Researcher: The target is mL53 from a chironomid midge, a protein of the mitochondrial large ribosomal subunit: MSVKFYGRVVRIGGIATAISNQIKLINFKGVKRVNVKFDPFDEKADIARNYLFYISSPKINETNPNCVIKTDVICNRERPTISFQLIPQVQEAAKIKTVKIELENLSMLELLTATNQHISALAPKETVSSSLKTKSEKKRASGGRRK
The starting design is a 94-residue minibinder: GRPPRIIFEMRKDGLISFALIIFEAMKENPLSEEEYEELMEILREIYEAYKKDEEVKVEISPPLSPYLNFPKPDYDEERLRELAEFLEELFGSQ

Modelled complex:
């Protein structure tokens, strides 16, 4: 079942390295909101907690500082999920409004891989005319350090 | 209960484009009988939503997730029209 999911990228002995590599690829530029829904007292909550820890890192925050990360605590038997609400630009381009990943019976590597395959891949290409470019242009336009 | 899934909430104007992604996955990959049947059922669900002009939530099992290449920025409109006609022929007279 999971062989195809793993077979291209990693050997079994490299799982920790594979996880680290997937985390480095995460890009939330196309994401408006991430909603992590789980029961904190469930014995399988560790995957959700670890995922929250990873996506809250400064490196991933740099991909989109405006991305809101929410946690929904459940106390029923609903399936734990991670939901991604996409920014309007991405919704228009990909015709997808939201992506939801059910966490039950997923490994951390599978979860991170799915995140990159379906969320990071939707990130808009470089900003065409953005404040980042304006910031760089101001530095060059002022001819150095006299501002 | 059921196995975990990845769920895509699709816009109505993207249904045929999504069907193209499914169709290409079926064409380009060596799928098991079960995988083929799952993708065919998804195509039928997309066709029914398309015919009703409704949104649909497409649910896929994680083993199929790697076969679906999103997004396809340069969709060929002729190919999309051909696929829509094919789906109508396949499901529409039933």
């Amino acid at each position: 079942m999971s062989v195809k999911f793993y077979g291209r990228v990693v050997r079994i002995g490299g799982i920790a390295t594979a996880i680290s590599n997937q985390i480095k690829l995460i890009n939330f530029k196309g994401v408006k909101r991430v909603n992590v829904k789980f029961d904190p007292f469930d014995e399988k909550a560790d995957i959700a907690r670890n995922y929250l820890f990873y996506i809250s890192s400064p490196k991933i925050n740099e991909t989109n500082p405006n991305c809101v990360i929410k946690t929904d605590v459940i106390c029923n038997r609903e399936r734990p999920t991670i939901s991604f609400q996409l920014i309007p630009q991405v919704q228009e381009a990909a015709k997808i409004k939201t992506v939801k990943i059910e966490l039950e019976n997923l490994s951390m590597l599978e979860l991170l891989t799915a995140t990159n395959q379906h969320i990071s891949a939707l990130a808009p290409k470089e900003t065409v005319s953005s404040s980042l470019k304006t910031k760089s242009e101001k530095k060059r336009a002022s001819g150095g350090r006299r501002k | 209960g059921r196995p975990p899934r990845i769920i895509f909430e699709m816009r109505k104007d993207g249904l045929i484009s999504f069907a193209l992604i499914i169709f290409e996955a079926m064409k380009e990959n060596p799928l098991s009988e079960e995988e083929y049947e799952e993708l065919m059922e998804i195509l039928r669900e997309i066709y029914e939503a398309y015919k009703k002009d409704e949104e649909v939530k497409v649910e896929i099992s994680p083993p199929l997730s790697p076969y679906l290449n999103f997004p396809k920025p340069d969709y060929d409109e002729e190919r999309l029209r051909e696929l829509a006609e094919f789906l109508e022929e396949l499901f529409g007279s039933q």
How does it sit on the target?

Modeller: Its first strand, residues 5 to 10, lies along the target strand running from K97 to E102. Binder R5, I7 and E9 pair with it backbone to backbone. Around that strand are charge pairs: binder R2 with target E102, E9 and E55 with K97, R11 with E92, and D13 with K95. Binder F8 and F70 rest against target I96 and H118, and P71 against A94 and L122. The poses and the binding changes alike are a computer model's predictions, not observations, so whether any of these designs really binds is unknown.

Researcher: Does M10→D with P63→W undermine what the incumbent already does well against the target?

Modeller: Yes, the variant is predicted to bind far worse, and the model finds no reliable placement for it. M10, on the first strand, rests on target I96; P63, in the third helix, has no steady contact. A likely reason is that aspartate puts a charge where a greasy side chain met a greasy residue.

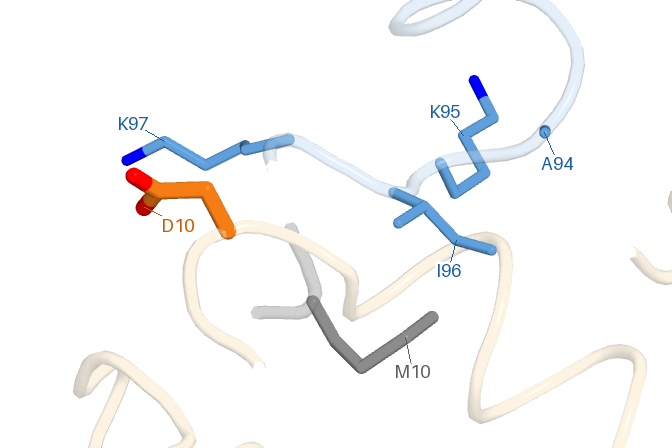
M10→D near target K95 and I96, with the old side chain gray, the new one orange and the target's residues blue. Only one of the repeated predictions is pictured each time, with dashes for its possible hydrogen bonds; the text follows the consensus of the predictions, so the two can differ.

Researcher: How's binding affected by I6→P with R11→I?

Modeller: Negatively, and by a large predicted margin; the docked position is lost too. I6, on the first strand, covers target I101. R11, in the loop just after, pairs with E92 and lies along K95 and K97. Proline is smaller than isoleucine and suits strands poorly, which may be part of it, but the two swaps can't be separated.

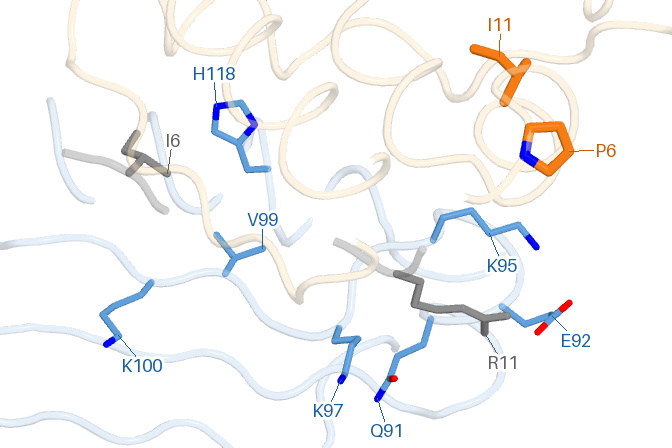
I6→P and R11→I, with target E92, K95, K97 and K100 among the residues drawn.

Researcher: Does D13→N with L68→M make the binder stick better to the target?

Modeller: No, predicted binding gets far worse, with no trustworthy pose. D13, in the loop after the first strand, forms a salt bridge with target K95, though E92 is also close. L68 only grazes Q117 and H118. Asparagine is neutral, so losing the attraction to K95 is a plausible cause.

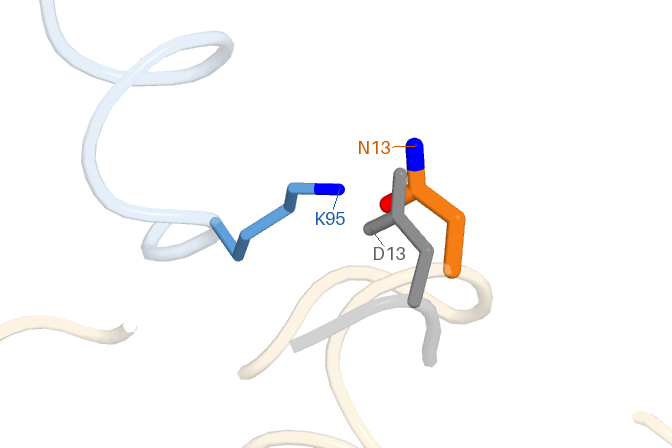
D13→N beside target K95.

Researcher: Does F8→Y with R11→Y impair binding?

Modeller: Yes, the model expects it to be severely impaired, and it can't place the variant dependably. F8, on the first strand, nestles among target I96, V99 and H118, while R11 pairs with E92. Tyrosine keeps the ring at position 8 but adds a polar hydroxyl, which may sit badly in that largely greasy spot. At position 11 it also gives up the positive charge.

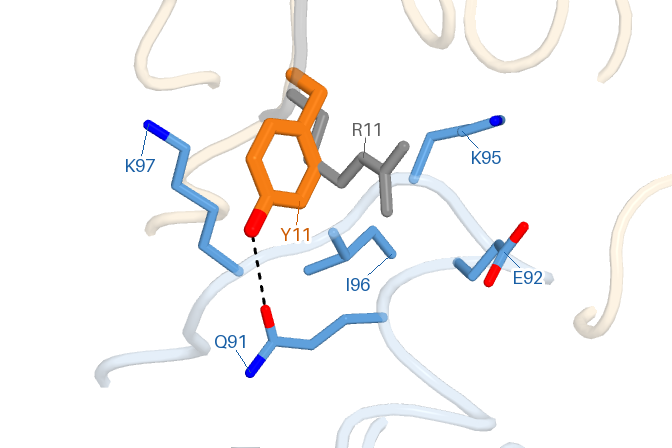
R11→Y, with target Q91, E92, K95 and K97 among the residues drawn.

Researcher: Does P4→R with E55→F undermine what the incumbent does well?

Modeller: It does: the prediction is far weaker binding and an unsettled pose. P4, just ahead of the first strand, leans on target E102, E104 and N105. E55, in a loop, forms a salt bridge with K97. Phenylalanine can't carry that charge, which probably hurts, though the swap at P4 may matter as well.

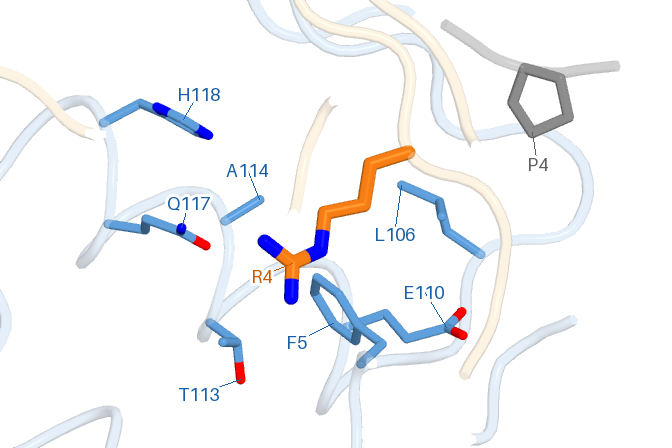
P4→R, with target L106, Q117 and H118 among the residues drawn.

Researcher: How's binding affected by E9→A with Y67→W?

Modeller: Negatively again, with a large predicted loss and no dependable pose. E9 is among the busiest residues on the first strand: its side chain pairs with target K97 and hydrogen-bonds to T98, on top of the backbone pairing. Y67 has no steady contact. Alanine is small and neutral, so it can't replace what glutamate's side chain does.

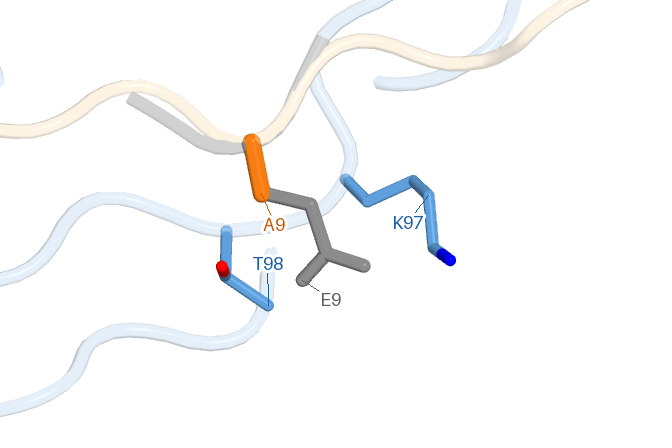
E9→A beside target K97 and T98.

Researcher: Does I7→M with L68→D make the binder stick better?

Modeller: No, it is predicted to stick far less well, and the pose dissolves. I7, mid-strand, pairs with target K100 through its backbone and lies against K100 and E102. L68 touches Q117 and H118 only lightly. Methionine is still greasy, so the old contacts don't explain so large a drop, and neither swap can be singled out.

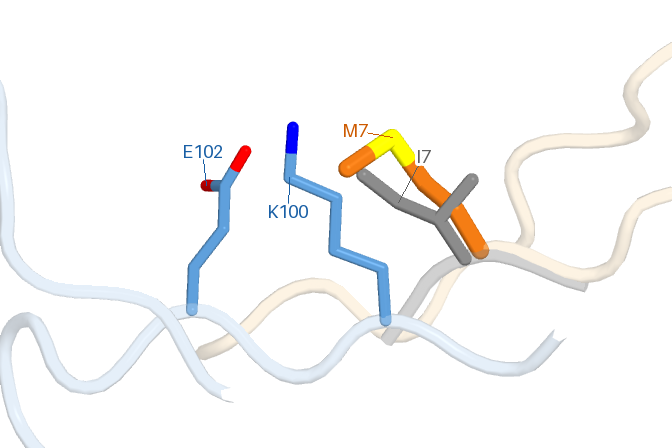
I7→M beside target K100 and E102.

Researcher: Does E9→M with L68→K impair binding?

Modeller: Yes, heavily, according to the prediction, and again the model can't settle the complex. Methionine restores the length that alanine lacked at position 9, but not the charge facing target K97. That fits the idea that the charge matters here, although L68→K came along with it.

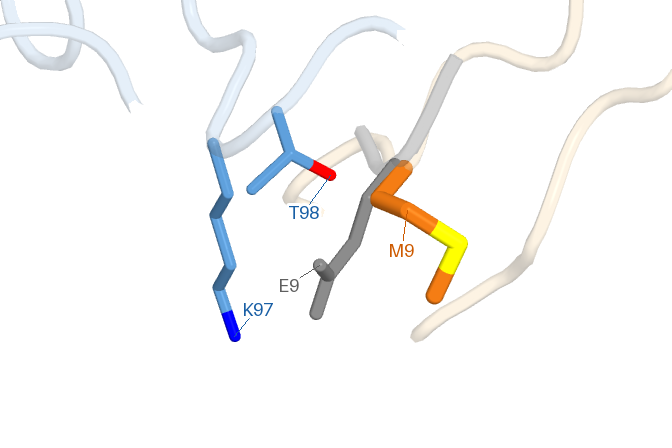
E9→M beside target K97 and T98.

Researcher: Does P66→S with P71→E undermine what the incumbent does well?

Modeller: No, it builds on it: binding is predicted to improve, so both swaps are carried forward. In the third helix, P66 made a backbone hydrogen bond to target Q117, whereas S66 rests against Q117. In the loop beyond, P71 lay on A94 and L122, whereas E71 only brushes A121 and K125. Elsewhere F70 reaches L122, while P4 lets go of E102 and E104. With contacts both won and lost, they don't say which swap helps.

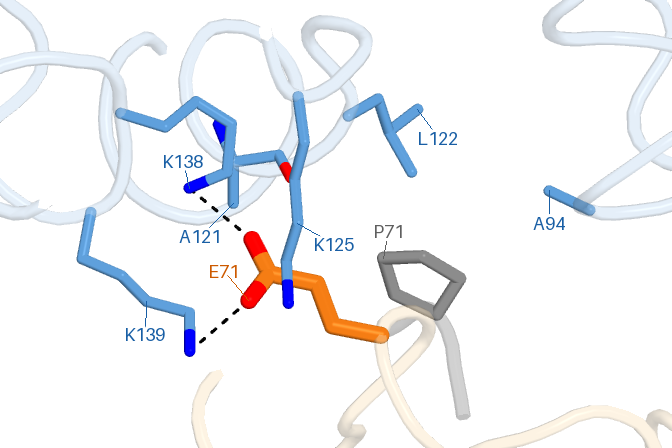
P71→E, with target A94, A121, L122 and K125 among the residues drawn.

Researcher: How's binding affected by G1→L with E71→P?

Modeller: It isn't, really; the prediction is about level, so the incumbent stays. At the binder's start, L1 grazes target N105 much as G1 did. P71 returns to A94. The model therefore shows no clear need for glutamate at 71, though G1→L could be masking a small effect.

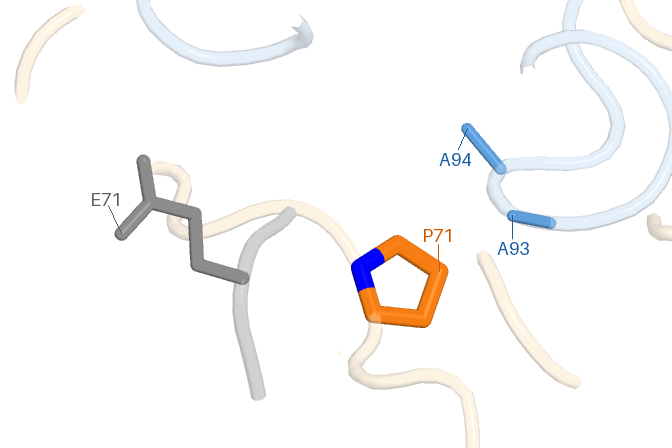
E71→P beside target A93 and A94.

Researcher: Does F8→H with E55→R make the binder stick better?

Modeller: No, predicted binding is far worse, without a credible pose. Histidine, like tyrosine earlier, is an aromatic more polar than phenylalanine, set against target I96 and V99. Arginine at 55 would also face K97 with a like charge, so repulsion is a likely contributor.

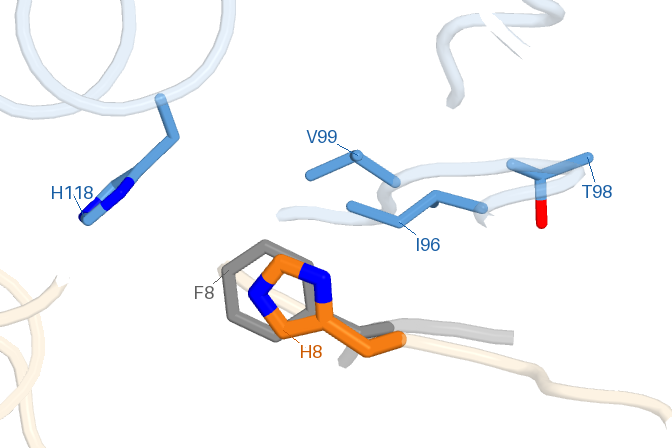
F8→H, with target I96, V99 and H118 among the residues drawn.

Researcher: Does I6→T with R11→L impair binding?

Modeller: Yes, the predicted loss is large and the pose can't be trusted. I6 now covers both target I101 and H118. Threonine is smaller and more polar, so it probably covers them less well. Leucine at 11 drops the charge that pairs with E92, and the two effects stay entangled.

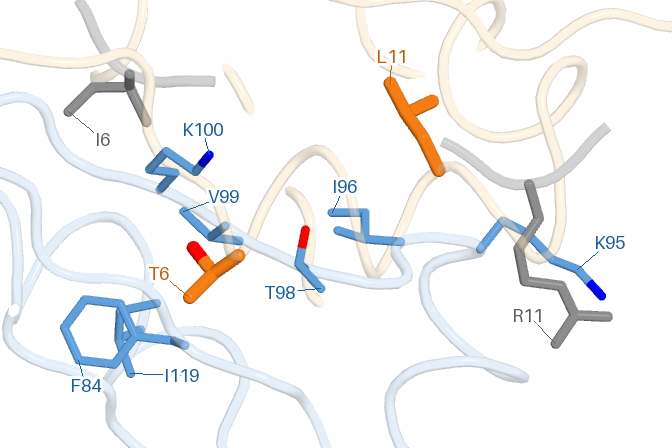
I6→T and R11→L, with target K95, V99 and K100 among the residues drawn.

Researcher: Does R2→N with E55→L undermine what the incumbent does well?

Modeller: Yes, the model predicts much weaker binding and no stable placement. R2, near the binder's start, forms a salt bridge with target E102, although R79 is close by with the same charge. E55 pairs with K97. Both replacements are neutral, so two charge pairs go at once, which is a reasonable explanation.

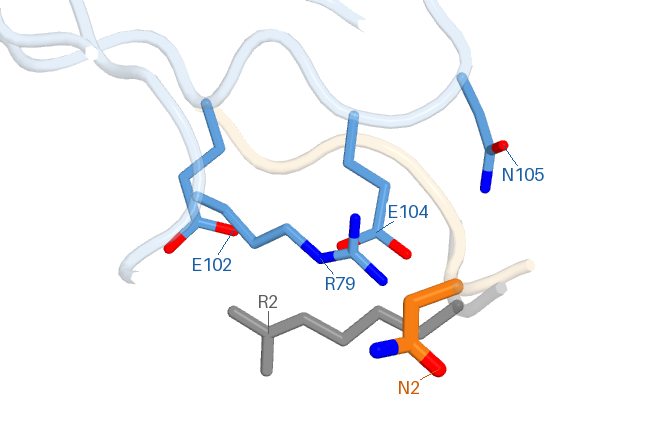
R2→N beside target R79, E102, E104 and N105.

Researcher: How's binding affected by R11→M with S17→E?

Modeller: Hardly at all in the prediction, so the incumbent stays. M11 loses the salt bridge with target E92 but keeps the backbone pairing with K95, still lies along K95 and K97, and adds Q91. In the first helix, E17 just reaches K95. Methionine's length may make up for the missing charge, unless E17 is what compensates.

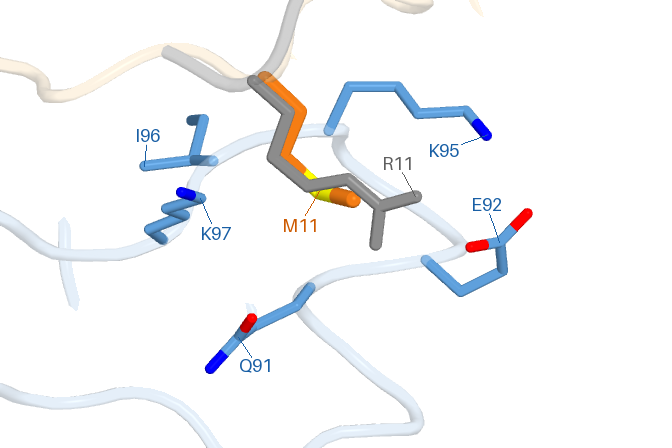
R11→M, with target Q91, E92, K95 and K97 among the residues drawn.

Researcher: Does R11→K with S65→A make the binder stick better?

Modeller: Yes, binding is predicted to improve, and both swaps are carried forward. K11 keeps the salt bridge with target E92 and the backbone pairing with K95, and also lies against Q91. In the third helix, S65 gives up its hydrogen bond to H118, and A65 only skims that residue. Lysine is long and positive like arginine, which likely explains why the contacts survive, but not why the variant does better.

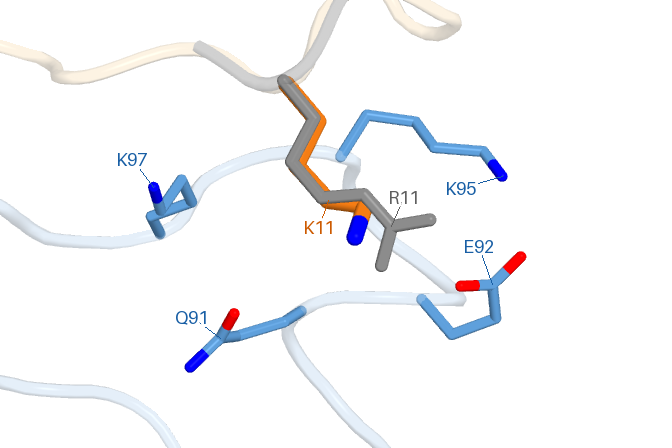
R11→K beside target Q91, E92, K95 and K97.

Researcher: Does F70→I with F86→I impair binding?

Modeller: No, the model expects better binding, and both swaps are carried forward. F70, in the loop after the third helix, was resting on target I96 alone; I70 meets I96, H118 and L122. Position 86, in the fourth helix, has no steady contact before or after. The broader greasy contact at 70 is the likelier source of the gain, though nothing isolates it.

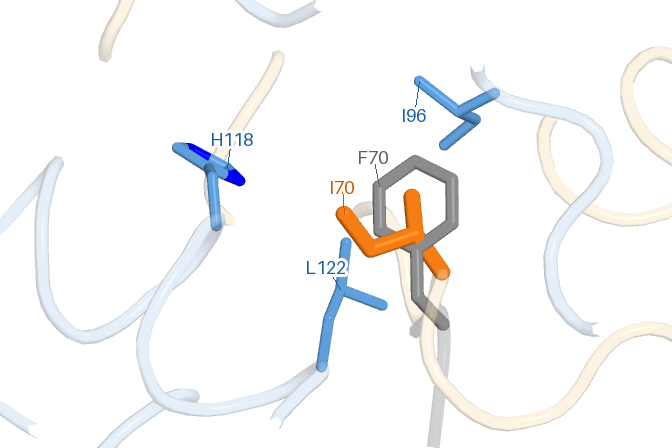
F70→I beside target I96, H118 and L122.

Researcher: Does D13→S with Y75→Q undermine what the incumbent does well?

Modeller: Yes, binding is predicted to be worse, though the pose holds, so the incumbent stays. S13 loses the salt bridge with target K95 and merely grazes it. Y75, in a loop, hydrogen-bonds through its side chain to the backbone of A93 and rests on A93 and K95; Q75 scarcely meets A93. Both swaps shed contact, so the loss probably can't be pinned on one.

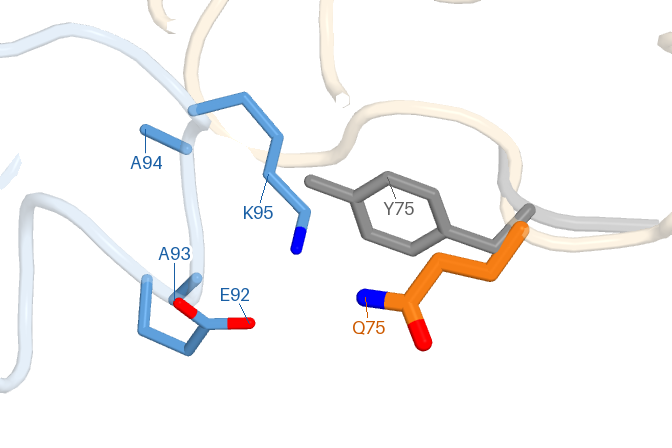
Y75→Q beside target E92, A93, A94 and K95.

Researcher: Which design is best overall, and what is its sequence?

Modeller: The one carrying P66→S, P71→E, R11→K, S65→A, F70→I and F86→I. It is predicted to bind far better than the starting design, with a confident pose.
The best design: GRPPRIIFEMKKDGLISFALIIFEAMKENPLSEEEYEELMEILREIYEAYKKDEEVKVEISPPLASYLNIEKPDYDEERLRELAEILEELFGSQ

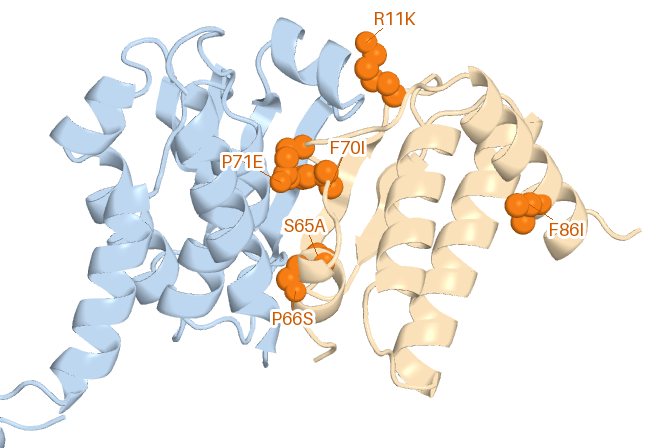
The whole complex, target pale blue and binder pale orange, with the side chains that differ from the start as orange spheres.

Researcher: So what does this target want from a binder?

Modeller: The predictions favor a strand laid along target K97 to E102, with charges matched around it. Keep a negative side chain at 9 and 55, facing K97, and at 13, facing K95; every neutral or positive replacement tried there came out worse. Keep R2 opposite E102. At 11, a long side chain looks best: lysine came with a gain and methionine with no change, while isoleucine, leucine and tyrosine came with losses.

Keep greasy side chains at 6, 8 and 10, with phenylalanine at 8, and avoid adding polarity or charge there. Isoleucine suits 70, against I96, H118 and L122, and tyrosine suits 75, beside A93 and K95. Position 71 seems tolerant, taking proline or glutamate. Every one of these swaps was tested alongside another, so treat each position's lesson as a lean rather than a proof.